# Redesigning a minibinder against a Pantoea DUF3225 protein

The target was a DUF3225 domain-containing protein from an unclassified Pantoea.

Target sequence: MIMNDPKTVREITDIVKAYDKALIENDLDAINAFFLNSEEIVRYGPNENLYGAKAIAAFRAARPAGPKPRSVTAIHVIVTGKDHAIAHTEFFTPDSDKCGRQTQCWSRFPDGWKIIGAHVSYIS

Starting binder: SDELIEQVIENLARYQPSPEEQEEVFRVMRRLPFYTPEMVERIKDAYERWKANGGTLSSLSAR

In silico complex, binder last:
């Protein structure tokens, strides 16, 4: 099994940055398109557990505003083969000194890379 | 608070939920720490009024 193919690491890093841009812009269609359209995926957020693509999309509409602006301080990527990756993003928001951490599990599908699992938390 | 409600209506307008999806949005909303029950009811009422008035992003009127 190939580990950390450089082209694939760059591809995932760019997609993670595009996801972050979509969050900052509150582009609901773009955000939702990154997730696999399956009821089997799970996203754990700081305040919510979301089971399935429908719940994840509902959450994006239910938020009172788009995500607050955030400063990404690190992106850590591991790729196994050419079709699977985990990306970790570390960030800060203007209203907190606590480090935010976002983990995304990515898989390549015929129509592109999709998130199949996600977790967002803050250091307590 | 009125700006928060308007932002959520804009999100709903972009999402264009089916009736089932709409109920999922309100179910999720009630579990979030940002809303009181009163705010959720105000948002529901505002969204129903928005739909009754034509239901387009242009009807939300940005300046």
């Amino acid at each position: 099994m190939i580990m950390n193919d450089p082209k694939t690491v760059r591809e995932i890093t760019d997609i993670v940055k595009a996801y972050d841009k979509a969050l900052i812009e509150n582009d609901l269609d773009a955000i939702n398109a990154f997730f696999l359209n399956s009821e089997e995926i799970v996203r754990y957020g700081p305040n919510e557990n979301l089971y399935g693509a429908k719940a994840i999309a509902a959450f994006r509409a239910a938020r009172p505003a788009g995500p607050k602006p955030r400063s990404v301080t690190a992106i850590h990527v591991i790729v196994t083969g050419k079709d699977h990756a985990i990306a970790h993003t570390e960030f800060f928001t203007p209203d907190s000194d606590k480090c935010g951490r976002q983990t995304q599990c990515w898989s390549r599908f015929p129509d592109g890379w999709k998130i199949i699992g996600a977790h967002v938390s803050y250091i307590s | 608070s009125d700006e928060l409600i308007e932002q959520v209506i804009e999100n709903l307008a972009r999402y264009q939920p089916s009736p089932e999806e709409q109920e999922e949005v309100f179910r999720v909303m009630r579990r979030l720490p940002f809303y009181t029950p009163e705010m959720v009811e105000r948002i529901k009422d505002a969204y129903e009024r928005w739909k009754a008035n034509g239901g387009t992003l242009s009807s939300l009127s940005a300046r």

Every structure here was modeled, and every binding outcome was predicted from those models rather than measured.

## Step 1: Q16K and V25I

We began with two binder changes, Q16K in a loop and V25I in helix 2, and the pair came out ahead of the starting design in the prediction. Isoleucine lay against the same target alanines as valine had, A58, A61 and A62, and its extra carbon may have covered these small side chains more fully. Position 16 made no lasting contact before or after.

Elsewhere, binder Q7 and N11 gained hydrogen bonds to the target backbone at A65 and R60, respectively, and binder E10 reached A65, while binder N11, Y15 and L32 gave up some packing. This design became the parent, the one on which further changes were made.

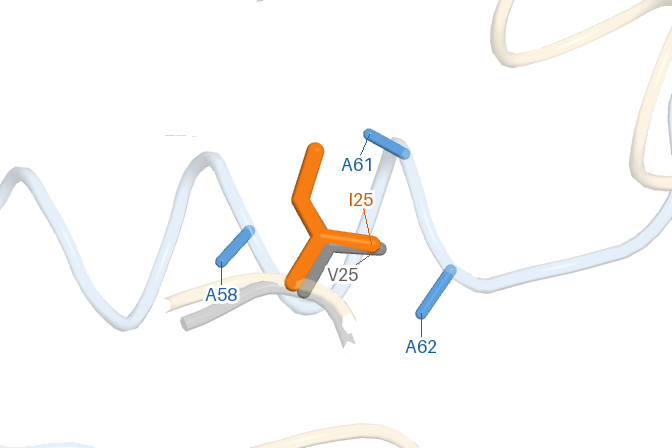
V25I beside target A58, A61 and A62, with the old side chain gray, the new one orange and the target residues blue. Dashes in these pictures mark polar contacts in a single prediction; only those that persist from model to model count as bonds in the text.

## Step 2: Q7V, V8Y and N11Q

Changing helix 1 with Q7V, V8Y and N11Q put the design far behind the parent in the prediction. Binder Q7 and V8 had rested on target P64, while N11 had hydrogen-bonded to target N26 and the backbone of R60, A61 and R63. The variant could not be placed reliably. Perhaps the longer glutamine overshot those partners, or tyrosine crowded the proline.

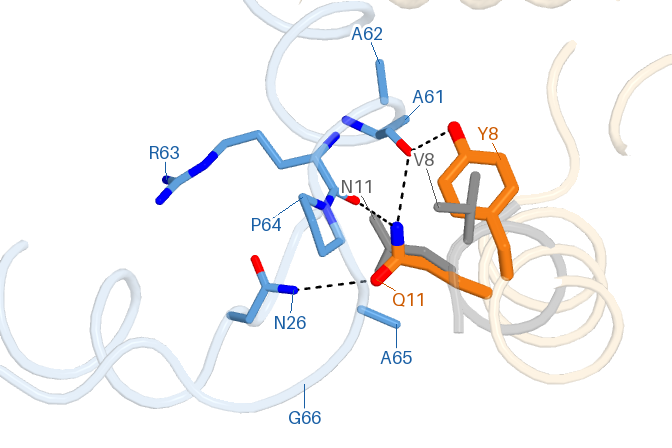
N11Q and V8Y near target N26 and the stretch from A61 to G66.

## Step 3: E24R and Y35N

Next came E24R and Y35N, which fell far behind. In the parent, E24 on helix 2 had leaned on target A55 and A58, and the loop residue Y35 had hydrogen-bonded to the backbone of target A62. No convincing complex emerged. Asparagine was plausibly too short to make that bond, though the charge reversal could also have hurt.

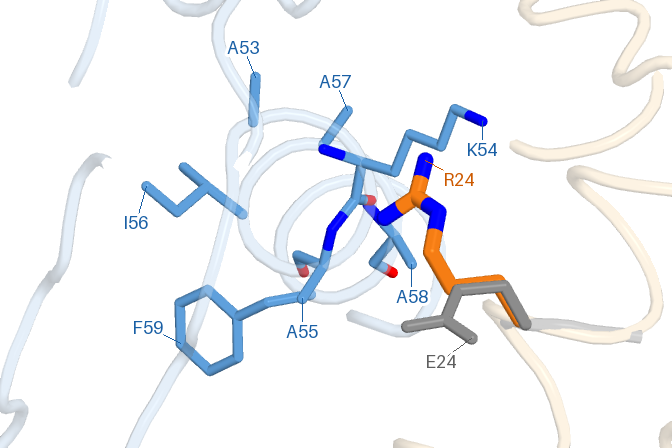
E24R near target K54, A55 and A58, with the variant laid onto the parent's pose.

## Step 4: Q7R, Y15E and I25N

The prediction placed Q7R, Y15E and I25N far behind the parent. Binder Y15, on helix 1, had covered target L28 and A61, I25 the alanine patch, and Q7 target P64. The new arrangement was uncertain, but burying polar groups against such nonpolar surfaces would probably cost them their water without supplying new partners.

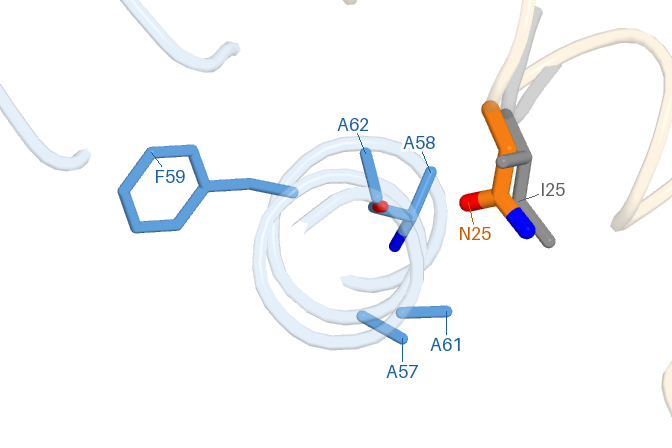
I25N superimposed on the parent's pose, facing target A58, A61 and A62.

## Step 5: V8S, I25L and R31Q

With V8S, I25L and R31Q, the binder came out far behind and had no dependable placement. Binder R31 had made no steady contact, so suspicion fell on the other changes. Serine offered target P64 less nonpolar surface, and leucine, which branches farther from the backbone than isoleucine, may have fitted the alanines poorly.

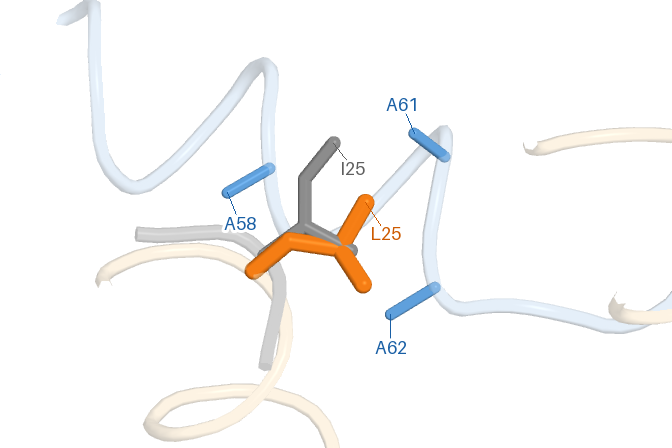
I25L beside target A58, A61 and A62.

## Step 6: N11D and Y15A

N11D and Y15A together landed far behind in the prediction. Aspartate is about the size of asparagine but lacks the amide that donates hydrogen bonds to backbone carbonyls. Alanine, meanwhile, removed the ring that had covered target L28 and A61. Either loss could explain why the binder found no clear position.

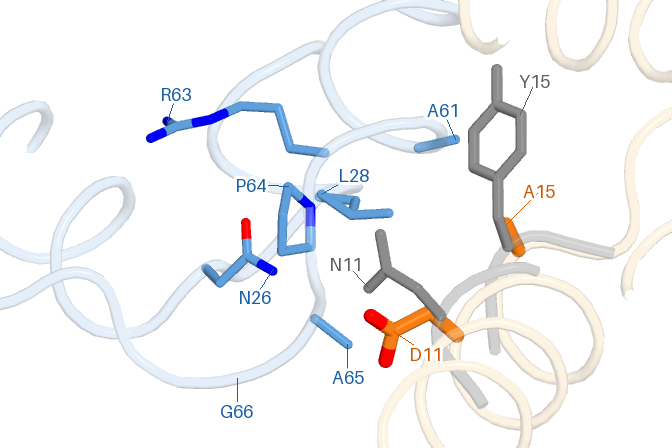
N11D and Y15A with target N26, L28, A61 and R63.

## Step 7: V8L and Y35R

The variant carrying V8L and Y35R came out far behind, its docking unresolved. Leucine added bulk where valine had met target P64. Arginine can donate hydrogen bonds, but its flexible, charged chain may have been a poor substitute for a rigid ring presenting a hydroxyl to target A62.

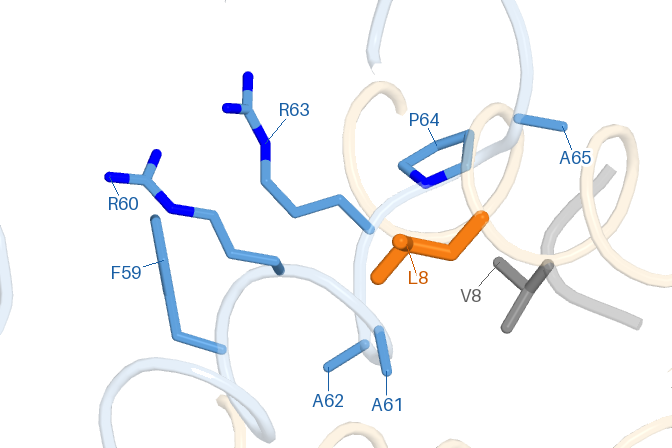
V8L laid onto the parent's pose near target R63, P64 and A65.

## Step 8: N11L and R14H

N11L and R14H, both in helix 1, left the design behind the parent in the prediction. The binder sat differently, with L11 against target A58 and F59, away from asparagine's former partners. Position 14 had no steady contact in either design. Since leucine's side chain cannot hydrogen-bond, the shift suggested that N11 had helped set the binder's orientation.

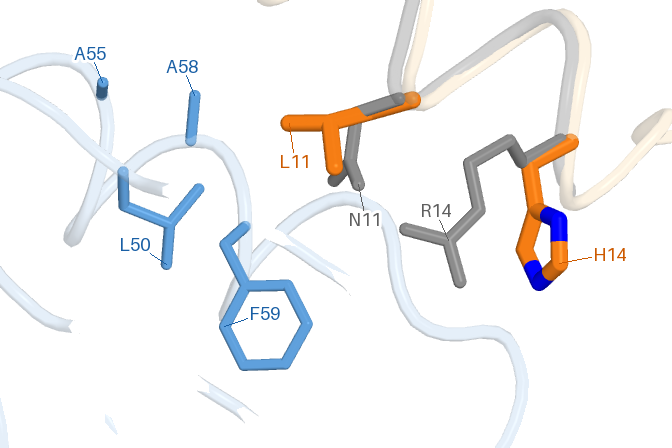
N11L and R14H near target L50, A55, A58 and F59, with the old binder laid onto the new pose.

## Step 9: L12F and Y35F

For L12F with Y35F, the predicted result was far behind the parent, and no trustworthy pose appeared. Y35F removed only a hydroxyl, but with it went the side chain's means of bonding to target A62. We could not blame that alone, because L12F also enlarged a helix 1 residue that touched target A61.

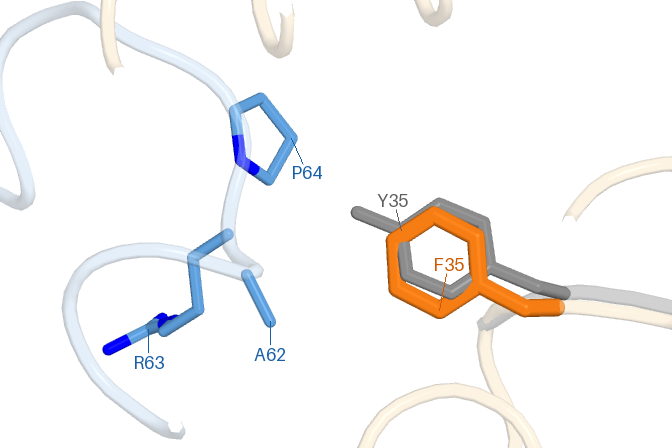
Y35F overlaid on the parent's pose beside target A62, R63 and P64.

## Step 10: I25N and L32A

Pairing I25N with L32A sent the design far behind. Binder I25 had covered the target alanines, and L32, in the loop after helix 2, had met target F59. Making one polar and shortening the other probably weakened both hydrophobic contacts, although the model was too uncertain to show it.

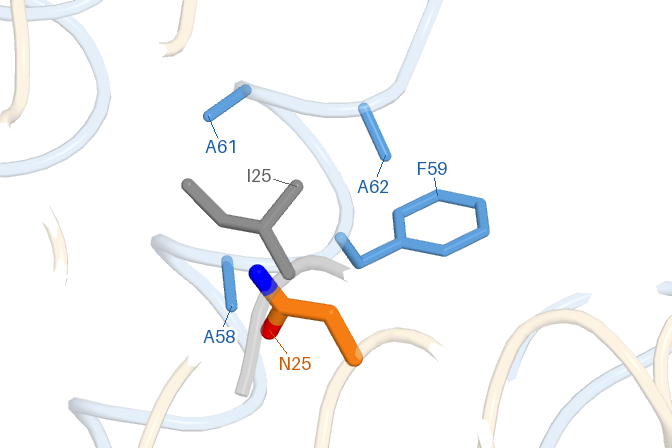
I25N with target A58, F59, A61 and A62.

## Step 11: E10D and Y35K

E10D and Y35K came out far behind in the prediction. Aspartate shortened a helix 1 side chain that had reached target A65, and lysine replaced the tyrosine bonded to target A62. With no reliable complex to inspect, loss of that bond remained only a plausible cause.

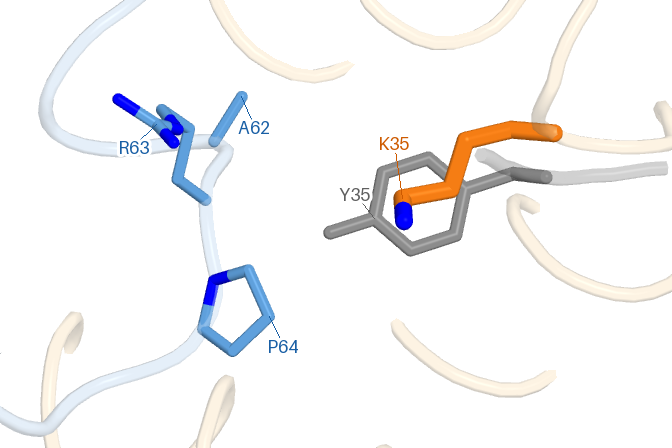
Y35K placed on the parent's pose near target A62, R63 and P64.

## Step 12: I25V and P33E

Restoring valine through I25V, along with P33E, put the binder behind the parent. Valine still touched all three target alanines, but glutamate lost the loop proline's contact with target N47. The contacts with target R60 and A65 gained in step 1 also disappeared. That hinted that isoleucine had helped seat helix 1, though P33E could have shared responsibility.

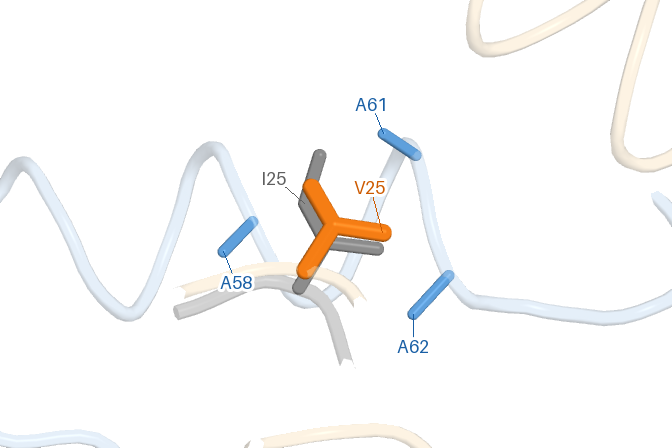
I25V against target A58, A61 and A62.

## Step 13: E6Y and S58A

E6Y in helix 1 and S58A in binder helix 4 came out ahead in the prediction. Neither position held a steady contact with the target before or after, and the only addition was binder N11 packing against target R63. The contacts did not really explain the gain. Both changes were carried forward in the new parent.

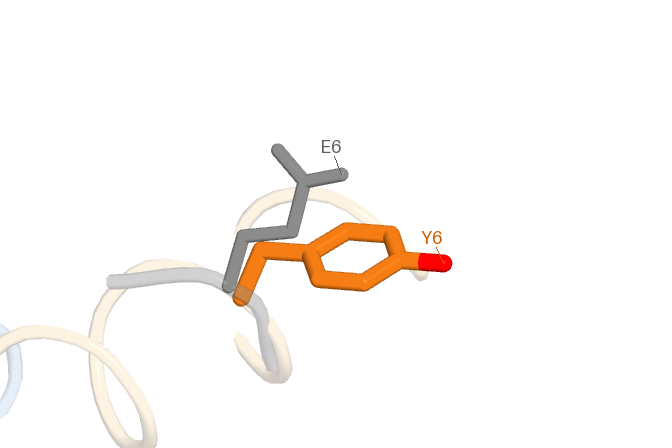
E6Y, with no target residue close enough to be drawn.

## Step 14: Q7I and E10L

Against that parent, Q7I and E10L fell far behind. Binder Q7 had touched target P64 and shared a backbone-to-backbone hydrogen bond with A65, which binder E10 also touched. Such a bond needs no particular side chain, so the hydrophobic replacements may have disturbed how the helix sat. No settled pose was available to confirm this.

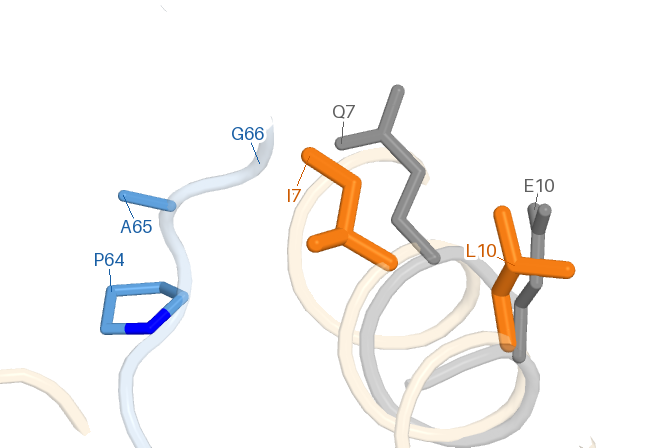
Q7I and E10L beside target P64, A65 and G66.

## Step 15: I25W and Y35E

The combination of I25W and Y35E finished far behind in the prediction, without a credible placement. Tryptophan was probably too large for the space over the target alanines. Charged glutamate also could not donate a hydrogen bond to the backbone of target A62 as tyrosine could.

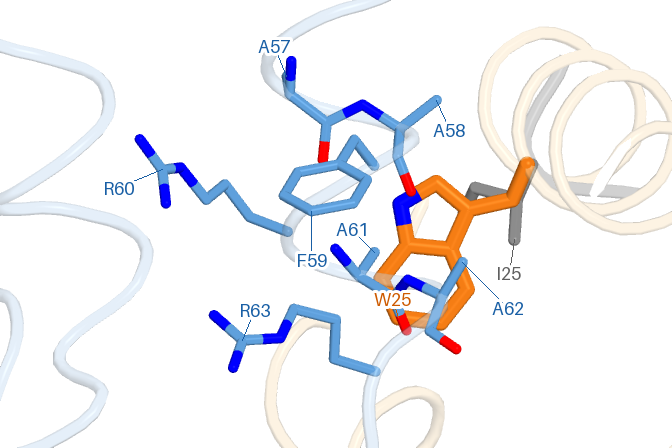
I25W laid onto the parent's pose along target A57 to R63.

## Step 16: E20R, L32Y and F34Y

With E20R, L32Y and F34Y, the design came out far behind. Binder E20 had no lasting contact, whereas L32 had lain against target E48 and F59, and F34 against target N47. The variant's position was unclear, but this binder loop may have had little room for larger, more polar side chains.

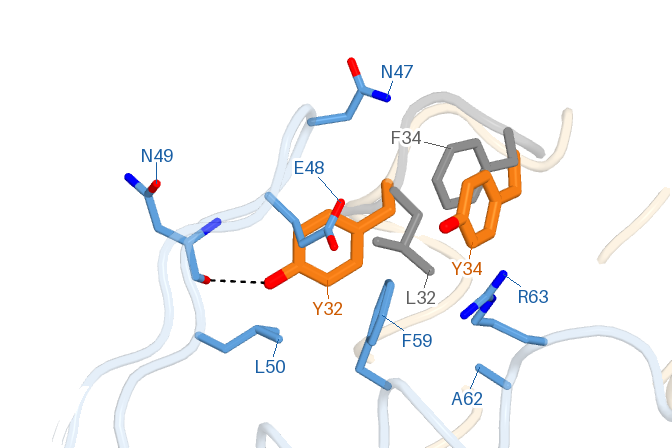
L32Y and F34Y near target N47, E48 and F59.

## Step 17: E10A, E21Q and K44L

The prediction put E10A, E21Q and K44L ahead of the parent. Alanine only grazed target A65, where glutamate had packed, so that contact appeared dispensable. Binder positions 21, in helix 2, and 44, in helix 3, had no steady contact either way. Removing these charges may have helped the binder's own helices, but the contacts offered no explanation. This variant became the parent.

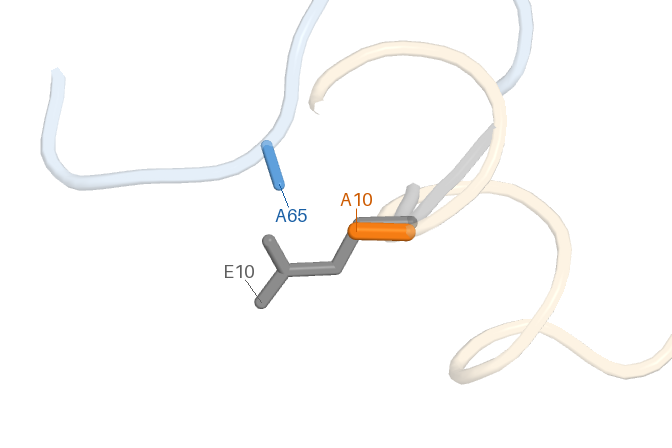
E10A next to target A65.

## Step 18: L4I, I25A and L32G

L4I, I25A and L32G dropped the design far behind, with no well-defined complex. L4I reshaped a helix 1 side chain touching target P64. The other changes stripped away carbon that had covered the target's alanines, E48 and F59, probably leaving too little packing, and glycine may also have loosened the loop.

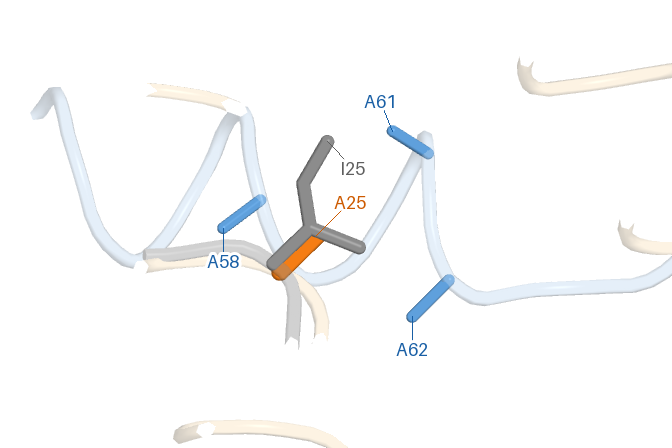
I25A superimposed on the parent's pose over target A58, A61 and A62.

## Step 19: N11D and Y15A

N11D and Y15A, the pair from step 6, were applied to the newer parent and again came out far behind in the prediction. Once more the binder could not be placed with confidence. The intervening changes apparently did not compensate for losing the amide near target N26, the ring over target L28 and A61, or both.

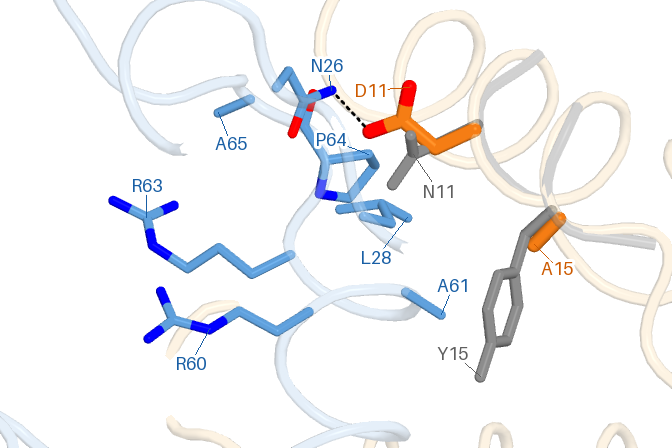
N11D and Y15A among target N26, L28, R60, A61 and R63.

## The design with E6Y, E10A, Q16K, E21Q, V25I, K44L and S58A

The best design was the one from step 17, which also carried the changes from steps 1 and 13. It came out far ahead of the start in the prediction, with a confidently modeled interface.

Final binder: SDELIYQVIANLARYKPSPEQQEEIFRVMRRLPFYTPEMVERILDAYERWKANGGTLASLSAR

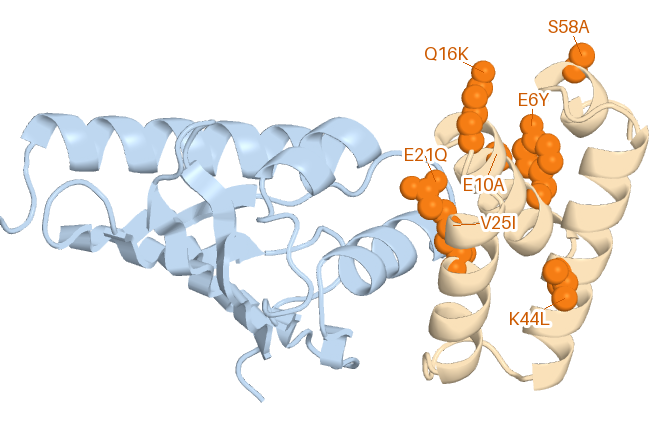
The whole final complex, with the target pale blue, the binder pale orange and the side chains that differ from the start as orange spheres.

## What this target wanted from a binder

The predictions favored closely fitted nonpolar side chains over the target's alanine-rich helix. Isoleucine at binder position 25 covered target A58, A61 and A62, flanked by binder V28 and M29. The best designs also kept Y15 over target L28 and A61, L32 against target E48 and F59, and P33 beside target N47. Binder L4, Q7 and V8 gathered around target P64.

They also favored hydrogen-bonding groups aimed at the target's backbone: asparagine at binder position 11 for R60, A61 and R63, with a further bond to target N26, and tyrosine at position 35 for target A62.

The predictions disfavored designs that replaced binder N11, Y15, L32 or Y35, or put a polar, tiny, bulky or differently branched side chain at position 25. Because every step combined changes, these preferences remained inferences. The predicted gains came from keeping that central set, adding a carbon at position 25 and changing residues at or beyond the edge of the interface.